The target is D,D-heptose 1,7-bisphosphate phosphatase from Eubacteriales.

Target sequence: MKKAVFLDRDGVLCEDTDYVTSFEKFHIFPWAKEAVDIIHQKGYMAIVVTNQSAIARGMMTEALLLEMNDYLKEQTGVDDIFYCPHLPPDEKEIKPYRIFCNCRKPLTGMIDKASEKYKIDLTESYMIGDREKDIEMGRCAGVTSVLVGEASTEKWNLLEAIKEKVK

Starting binder sequence: MSESDEEREERRERKKAIARVILFILHGLIKYYRRKAEEEGDPEAQIIREALARLFYAIADEVFGGDDR

The two are predicted to dock like this:
């Protein structure tokens, strides 16, 4: 079985610019590639799990997100990217992205999909995020969760957290 | 009577601890009814799953912060 470090995107690999809806707003941190390289050196897959409700809100297309995902892989070396484009239904309308999905954090559907695809040992794996919803998702999935950024006590970035907290 | 900053944080942390137990149970039930609705063709299970998901997100948004990406 494989082991993984699951990563949030916004605030972890790139700046959190409040709905990253264009490449102009998509700023990968300069140390992100180094962090992913260390994840790989430690014997983990690096797998992104990200809520992208901008798609359900009509603020960007899924096609653009897929372009951003290709760019993120190229720039950082992450092994795969799982995303949730959904929000719960609006009272008046149900649309392709306005559904009760299984993948929006803190539900664990993105981790479940990745674990099934790569045969991941979740007990040997981590979730690193900058929001409490990331930590709750990790708890429900049975991975070790690490909070980074402004919400954390140490205020570590991803690179620091990988060095200090990941086996 | 007013709360100190420490009393507010303690109450917030107790609320989170209770919510985590509830969300864990709801998560298991959501997975169960999802399987019944999708794999066994039980249409009432889909209604139940959606009600549980609504409750799950209401609690998660209240306790862990709402409306983000």
């Amino acid at each position: 079985m494989k082991k993984a470090v699951f990563l949030d995107r916004d605030g972890v690999l790139c700046e959190d610019t409040d709905y990253v809806t264009s490449f102009e707003k998509f700023h990968i941190f300069p140390w992100a590639k180094e962090a992913v390289d260390i994840i790989h050196q430690k014997g983990y897959m690096a797998i992104v799990v990200t809520n992208q409700s901008a798609i359900a809100r009509g603020m960007m297309t899924e096609a653009l997100l897929l372009e951003m995902n290709d760019y993120l892989k190229e720039q950082t070396g992450v092994d795969d990217i799982f995303y949730c484009p959904h929000l719960p239904p609006d009272e008046k309308e149900i649309k392709p992205y306005r559904i009760f999905c299984n993948c929006r954090k803190p539900l664990t559907g993105m981790i479940d999909k990745a674990s099934e695809k790569y045969k991941i040992d979740l007990t040997e794996s981590y979730m690193i995020g900058d929001r409490e919803k990331d930590i709750e998702m990790g708890r429900c999935a049975g991975v070790t969760s690490v909070l980074v950024g402004e919400a954390s006590t140490e205020k570590w970035n991803l690179l620091e957290a990988i060095k200090e907290k990941v086996k | 009577m007013s709360e100190s900053d420490e009393e507010r944080e303690e109450r917030r942390e107790r609320k989170k601890a209770i919510a985590r137990v509830i969300l864990f149970i709801l998560h298991g039930l959501i997975k169960y009814y999802r399987r019944k609705a999708e794999e066994e063709g039980d249409p009432e299970a889909q209604i139940i799953r959606e009600a549980l998901a609504r409750l799950f997100y209401a609690i998660a948004d209240e306790v862990f912060g709402g409306d983000d990406r």

All structures and outcomes here are computed predictions about the interface, not laboratory measurements.

## Variant 1

The binder's swaps are L to Y at position 23 (helix 1) and F to I at position 56 (helix 2). L23 grazes target E136, and F56 rests on target P106 and L107. Predicted binding is reduced, so the starting design remains the current lead. The variant cannot be placed reliably on the target, leaving the cause unclear.

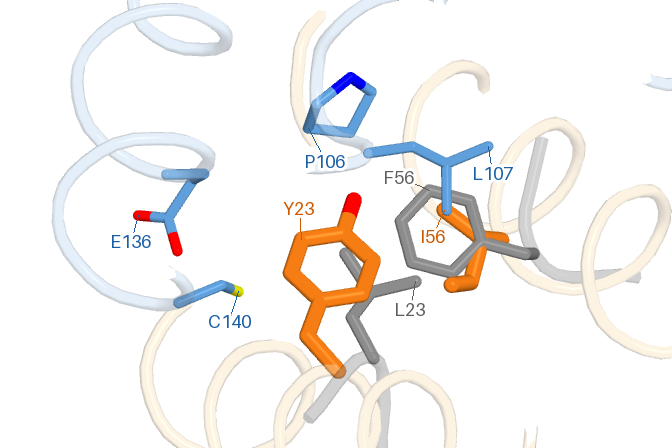
L to Y at position 23 and F to I at position 56 (old side chains gray, new orange), with target P106, L107, E136 and C140 (blue). These views use one predicted model apiece and draw its polar contacts as dashes; the description keeps to bonds found in a majority of the models.

## Variant 2

Helix 1 takes R to S at position 20 and H to N at position 27. R20 pairs with target E136 but lies against positive R139; H27 contacts target L107 and T108. Predicted affinity is much higher, and this becomes the current lead. S20 hydrogen-bonds to target E136, and N27 to both the side chain and backbone of target T108. Less charge repulsion and the added backbone bond may both contribute.

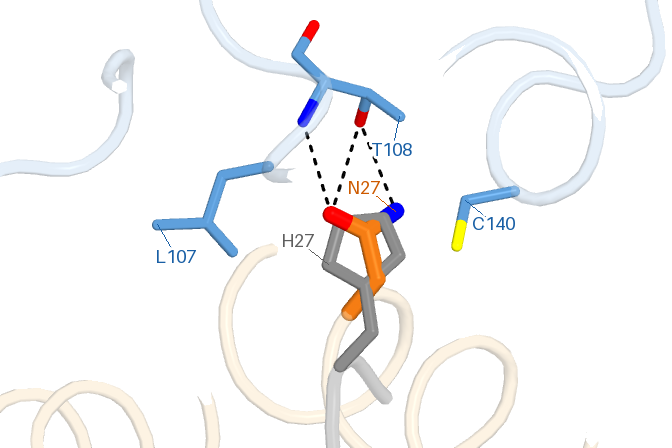
H to N at position 27, with target L107, T108 and C140.

## Variant 3

The swaps are L to A at position 23, which contacts target E136, and A to R at position 53 (helix 2), which grazes target F100 and C101. The variant is predicted to bind much worse. Binder R53 reaches the target F100 backbone while binder R49 loses its bond there, suggesting competition. A23 keeps little contact.

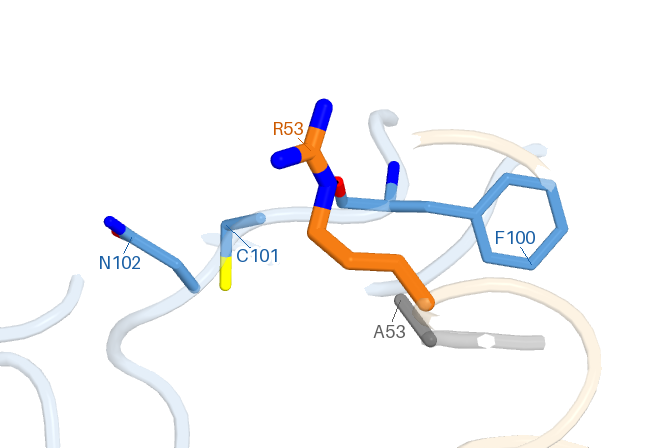
A to R at position 53, with target F100, C101 and N102.

## Variant 4

I to A at position 30 accompanies R to Q at position 54. I30 lightly touches target N102 and L107; R54 lies against target F100. Predicted binding is greatly reduced. Q54 keeps its contact, but A30 has no stable partner, and binder N27 and R49 lose bonds to the target backbone, perhaps because the helices sit differently.

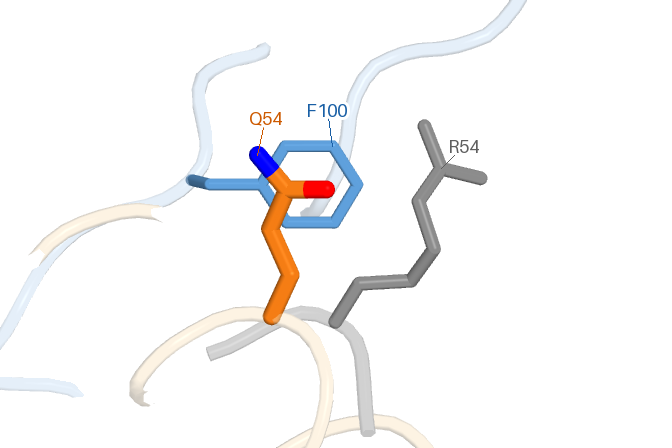
R to Q at position 54, with target F100.

## Variant 5

Helix 1 takes F to P at position 24 and R to G at position 34, which touch target C140 and N102, respectively. Predicted affinity is lower. P24 still meets C140, G34 has no stable contact, and binder S20 loses its bond to target E136. Proline may distort the helix.

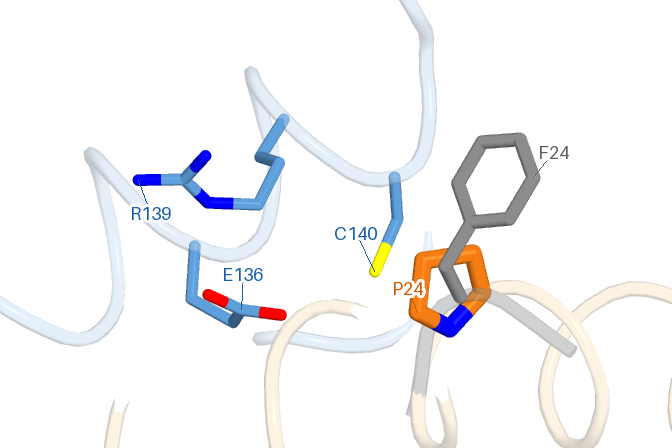
F to P at position 24, with target E136, R139 and C140.

## Variant 6

F to E at position 56 comes with D to L at position 67, in the binder's tail. F56 covers target P106 and L107; D67 bonds to target S53 and R57. The variant is predicted to bind worse. E56 retains only L107, and L67 has no lasting partner. Charge on a nonpolar patch and the lost salt bridge are both plausible costs.

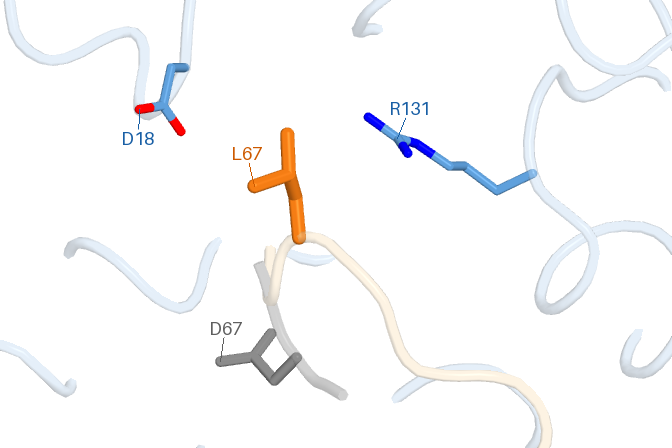
D to L at position 67, with target D18 and R131 and the old binder superposed on the new pose.

## Variant 7

The swaps are F to I at position 24, beside target C140, and K to Y at position 31, which forms a salt bridge with target D112. Predicted affinity is much lower. I24 touches target R139 and C140. Y31 still meets D112 but cannot complement its charge, a possible cause.

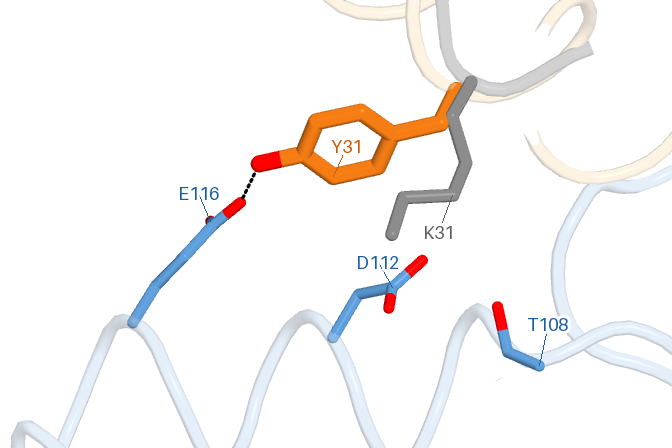
K to Y at position 31, with target T108, D112 and E116.

## Variant 8

R to N at position 34 joins D to F at position 68. R34 contacts target N102; D68 skims target S53, R104, R131 and K133. Predicted binding is sharply reduced. N34 hardly reaches N102, and F68 settles against R131 and K133, a basic patch that may prefer an acid.

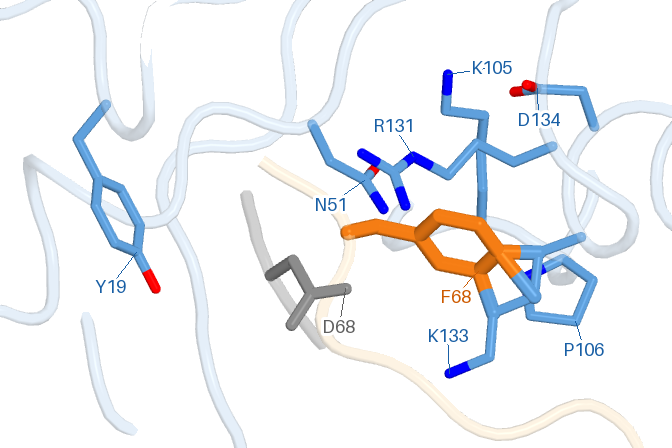
D to F at position 68, with target residues including Y19, R131 and K133.

## Variant 9

Helix 2 takes A to Q at position 53 and Y to L at position 57. A53 grazes target F100 and C101; Y57 spans target P88, F100, C101, R104 and L107. Predicted affinity is lower. Q53 takes over the tyrosine's bond to the C101 backbone, but L57 touches only L107, so the ring's broader coverage may be missed.

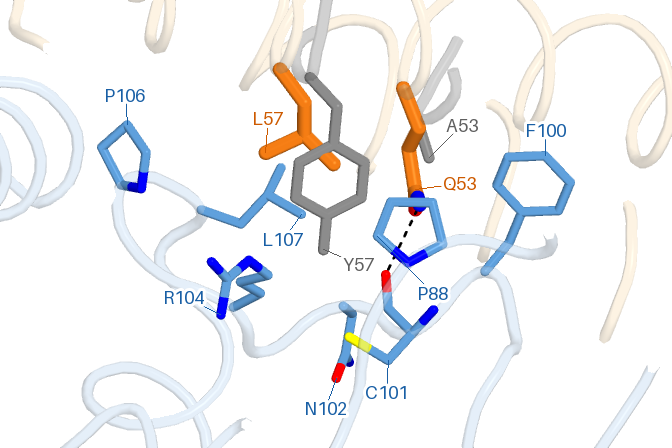
Y to L at position 57 and A to Q at position 53, with target residues including P88, C101, R104 and L107.

## Variant 10

The swaps are R to G at position 34, which contacts target N102, and A to V at position 53, which grazes target F100 and C101. Predicted binding is improved, and both enter the current lead. G34 has no stable contact, while binder V53 and E50 now meet target F100. Fuller packing around that ring may help, although neither swap is tested alone.

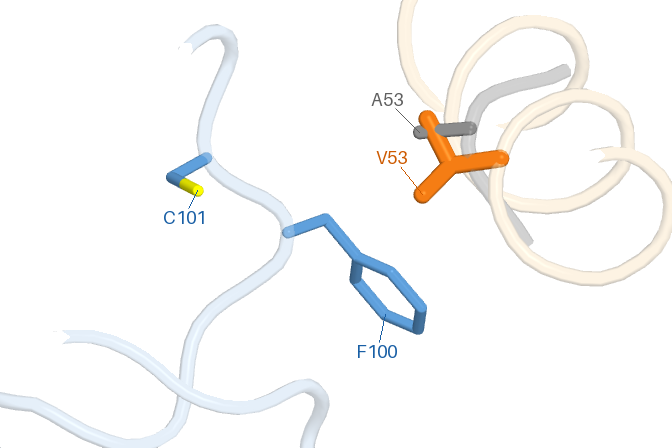
A to V at position 53, with target F100 and C101.

## Variant 11

Helix 2 takes R to K at position 49 and F to Y at position 64. R49 bonds to the target backbone at F100 and C101; F64 lies on target E132 and E136. The variant is predicted to bind worse. Y64 gains a hydrogen bond to E136, but K49 bonds only to F100. Arginine's branched tip may bridge this loop better.

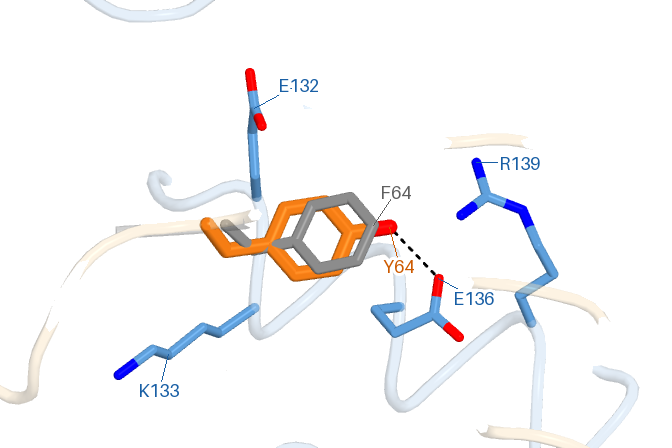
F to Y at position 64, with target E132, K133, E136 and R139.

## Variant 12

The swaps are D to W at position 61 and D to F at position 68. Both aspartates pair with target K133, and D68 also with target R104. Predicted affinity is far lower. W61 finds no stable partner, and F68 leans on target R104 and P106. The lost salt bridges probably matter.

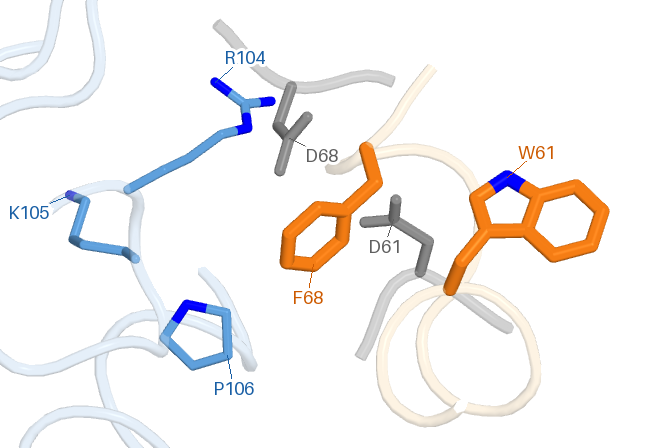
D to F at position 68 and D to W at position 61, with target R104, K105 and P106 and the old binder superposed on the new pose.

## Variant 13

E to F at position 50 accompanies D to F at position 67. E50 touches target F100, and the D67 backbone bonds to target R131. Predicted binding is greatly reduced. F50 scarcely reaches F100, while F67 contacts target R104, P106 and K133. Binder D61 loses its salt bridge and binder R49 its bonds to the target backbone, suggesting wider disruption.

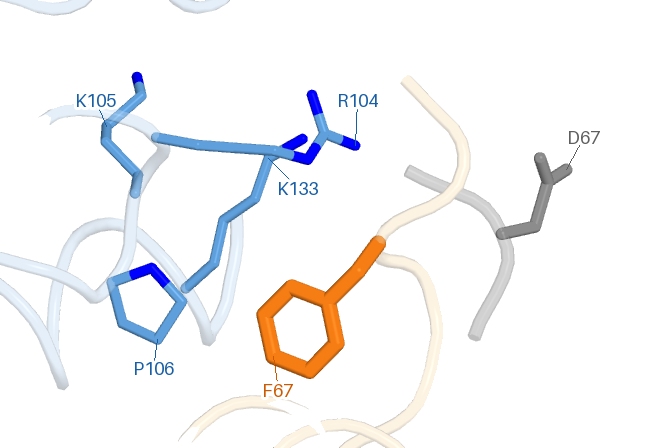
D to F at position 67, with target R104, K105, P106 and K133 and the old binder superposed on the new pose.

## Variant 14

The swaps are F to H at position 56, over target P106 and L107, and R to L at position 69. This terminal arginine pairs with target D16 and contacts target D10, D18, Y19, S53 and R104. The variant is predicted to bind much worse. H56 keeps both neighbors, but L69 retains only D18. Losing the polar network is a likely cost; histidine's polarity may add to it.

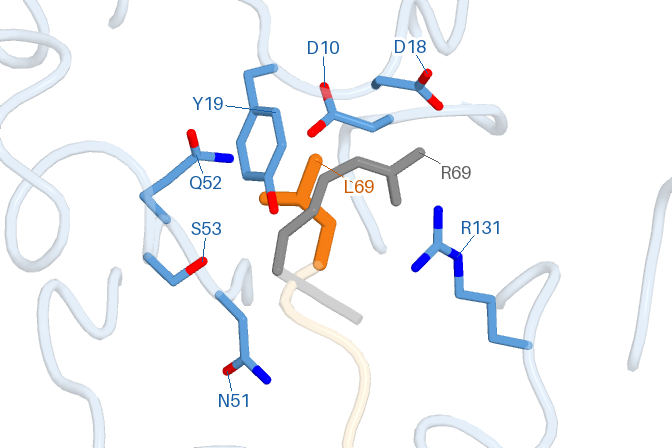
R to L at position 69, with target residues including D10, D18, Y19 and S53.

## Variant 15

Y to H at position 57 joins G to K at position 66. Y57 contacts target P88, R104 and L107; G66, in the tail, has no stable partner. Predicted affinity is higher, making this the current lead. H57 keeps a ring against R104 and L107, K66 grazes target K133, and binder D67 gains contacts with R104 and K133. The tail may sit better, but the contacts give no clear explanation.

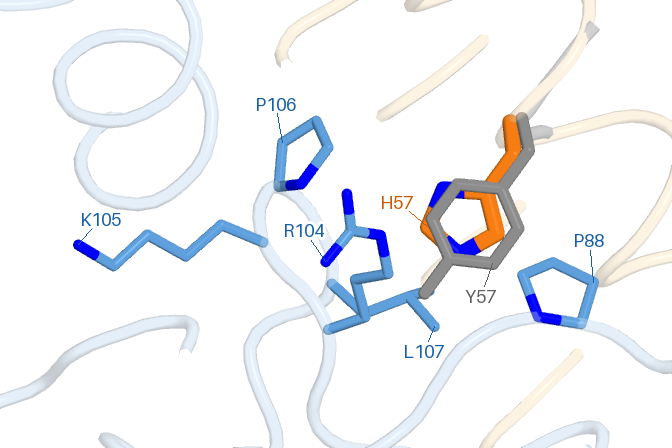
Y to H at position 57, with target residues including P88, R104 and L107.

## Variant 16

The swaps are L to W at position 23, which skims target C140, and F to Y at position 56, over target P106 and L107. Predicted binding is strongly reduced. W23 meets target E136 and Y56 bonds to the P106 backbone, but binder N27 and G65 lose hydrogen bonds. The added bulk may displace these neighbors.

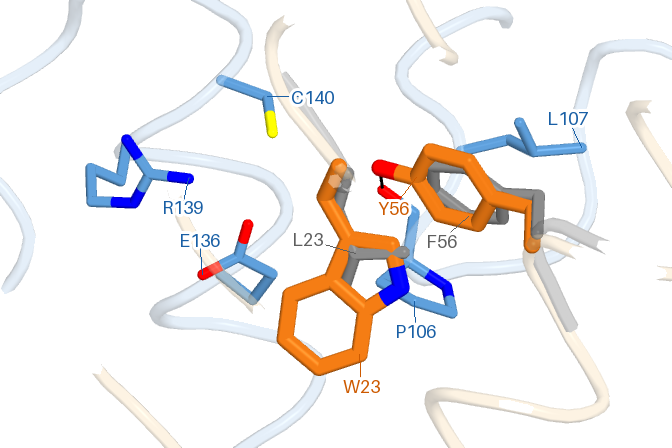
F to Y at position 56 and L to W at position 23, with target residues including P106, L107 and E136.

## Variant 17

K to R at position 16 comes with G to W at position 65. K16 pairs with target E132, and the G65 backbone bonds to target K133. Predicted affinity is lower. R16 keeps the salt bridge, while W65 lodges against target P88 and R104 to P106. The binder shifts, perhaps to fit the tryptophan, and its N27 and R49 lose bonds to the target backbone.

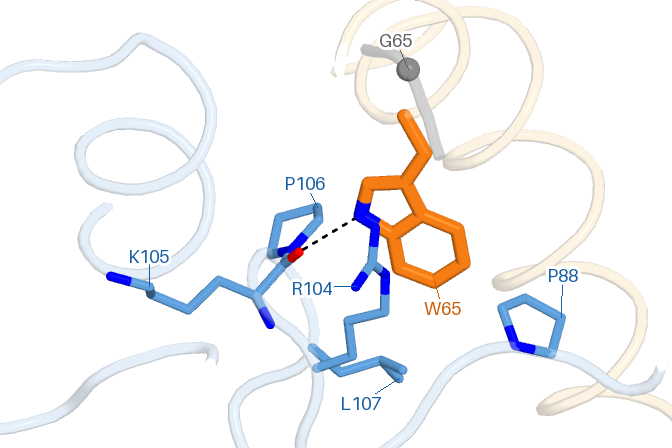
G to W at position 65, with target P88 and R104 to L107 and the old binder superposed on the new pose.

## Variant 18

Helix 1 takes L to N at position 23 and N to R at position 27. L23 grazes target C140, and N27 bonds to target T108. The variant is predicted to bind worse. N23 bonds to target E136, while R27 exchanges the T108 backbone bond for one to C140. Arginine may be too long to reproduce asparagine's fit.

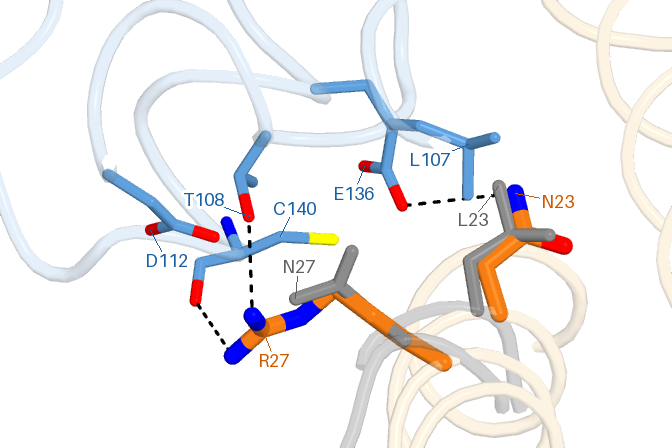
N to R at position 27 and L to N at position 23, with target residues including T108, E136 and C140.

## Variant 19

The swaps are F to M at position 24, against target C140, and R to H at position 69, which pairs with target D8, D16 and D130. Predicted binding is essentially unchanged, and the current lead stays. M24 preserves its contact. H69 lacks the salt bridges but hydrogen-bonds to target D16, D18, S53 and R104, which may compensate.

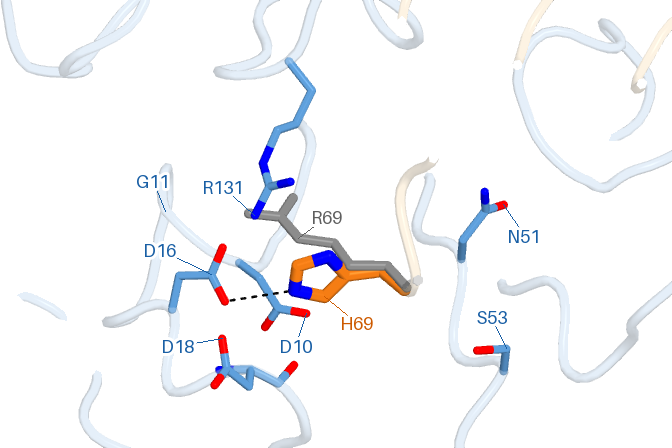
R to H at position 69, with target residues including D10, D16, D18 and S53.

## The resulting design

Variant 15 is the best overall, with a confidently modelled interface and much higher predicted affinity than the start. It carries the swaps of variants 2, 10 and 15, which give the binder S20, N27, G34, V53, H57 and K66.

Final binder sequence: MSESDEEREERRERKKAIASVILFILNGLIKYYGRKAEEEGDPEAQIIREALVRLFHAIADEVFGKDDR

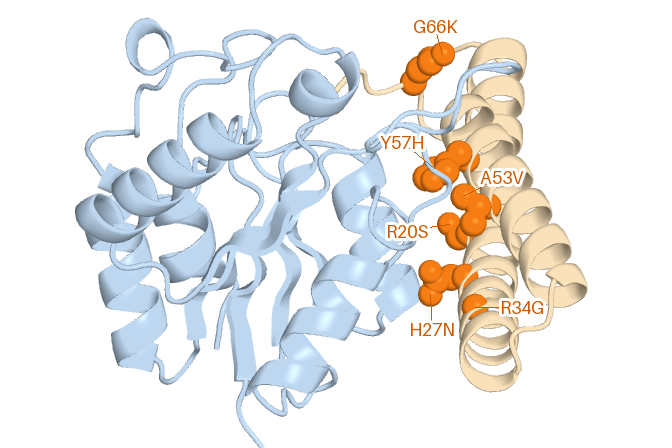
The final complex, with the target pale blue, the binder pale orange and side chains that differ from the start as orange spheres.

## What the predictions favor

Because the swaps come in pairs, preferences at single positions are inferences. On helix 1, the predictions favor compact polar residues: S20 by target E136 and R139, and N27 at target T108. Lysines at binder positions 16 and 31 complement target E132 and D112, and F or M at position 24 covers target C140.

On helix 2, they favor R49 bonded to the backbone of target F100, a modest nonpolar residue such as V53 against its ring, F56 on target P106 and L107, and a ring such as H57 against target R104 and L107. Toward the binder's end, they favor aspartates at positions 61, 67 and 68 near the target's basic residues, and a hydrogen-bonding R or H at position 69 among the target's aspartates.

The predictions argue against replacing those binder acids or R69 with hydrophobic residues, placing proline in helix 1, making position 56 more polar, or putting very large side chains at positions 23, 53 and 65. Such bulk gains local contacts in the models, when it can be placed at all, but tends to cost the hydrogen bonds from binder N27 or R49 to the target backbone.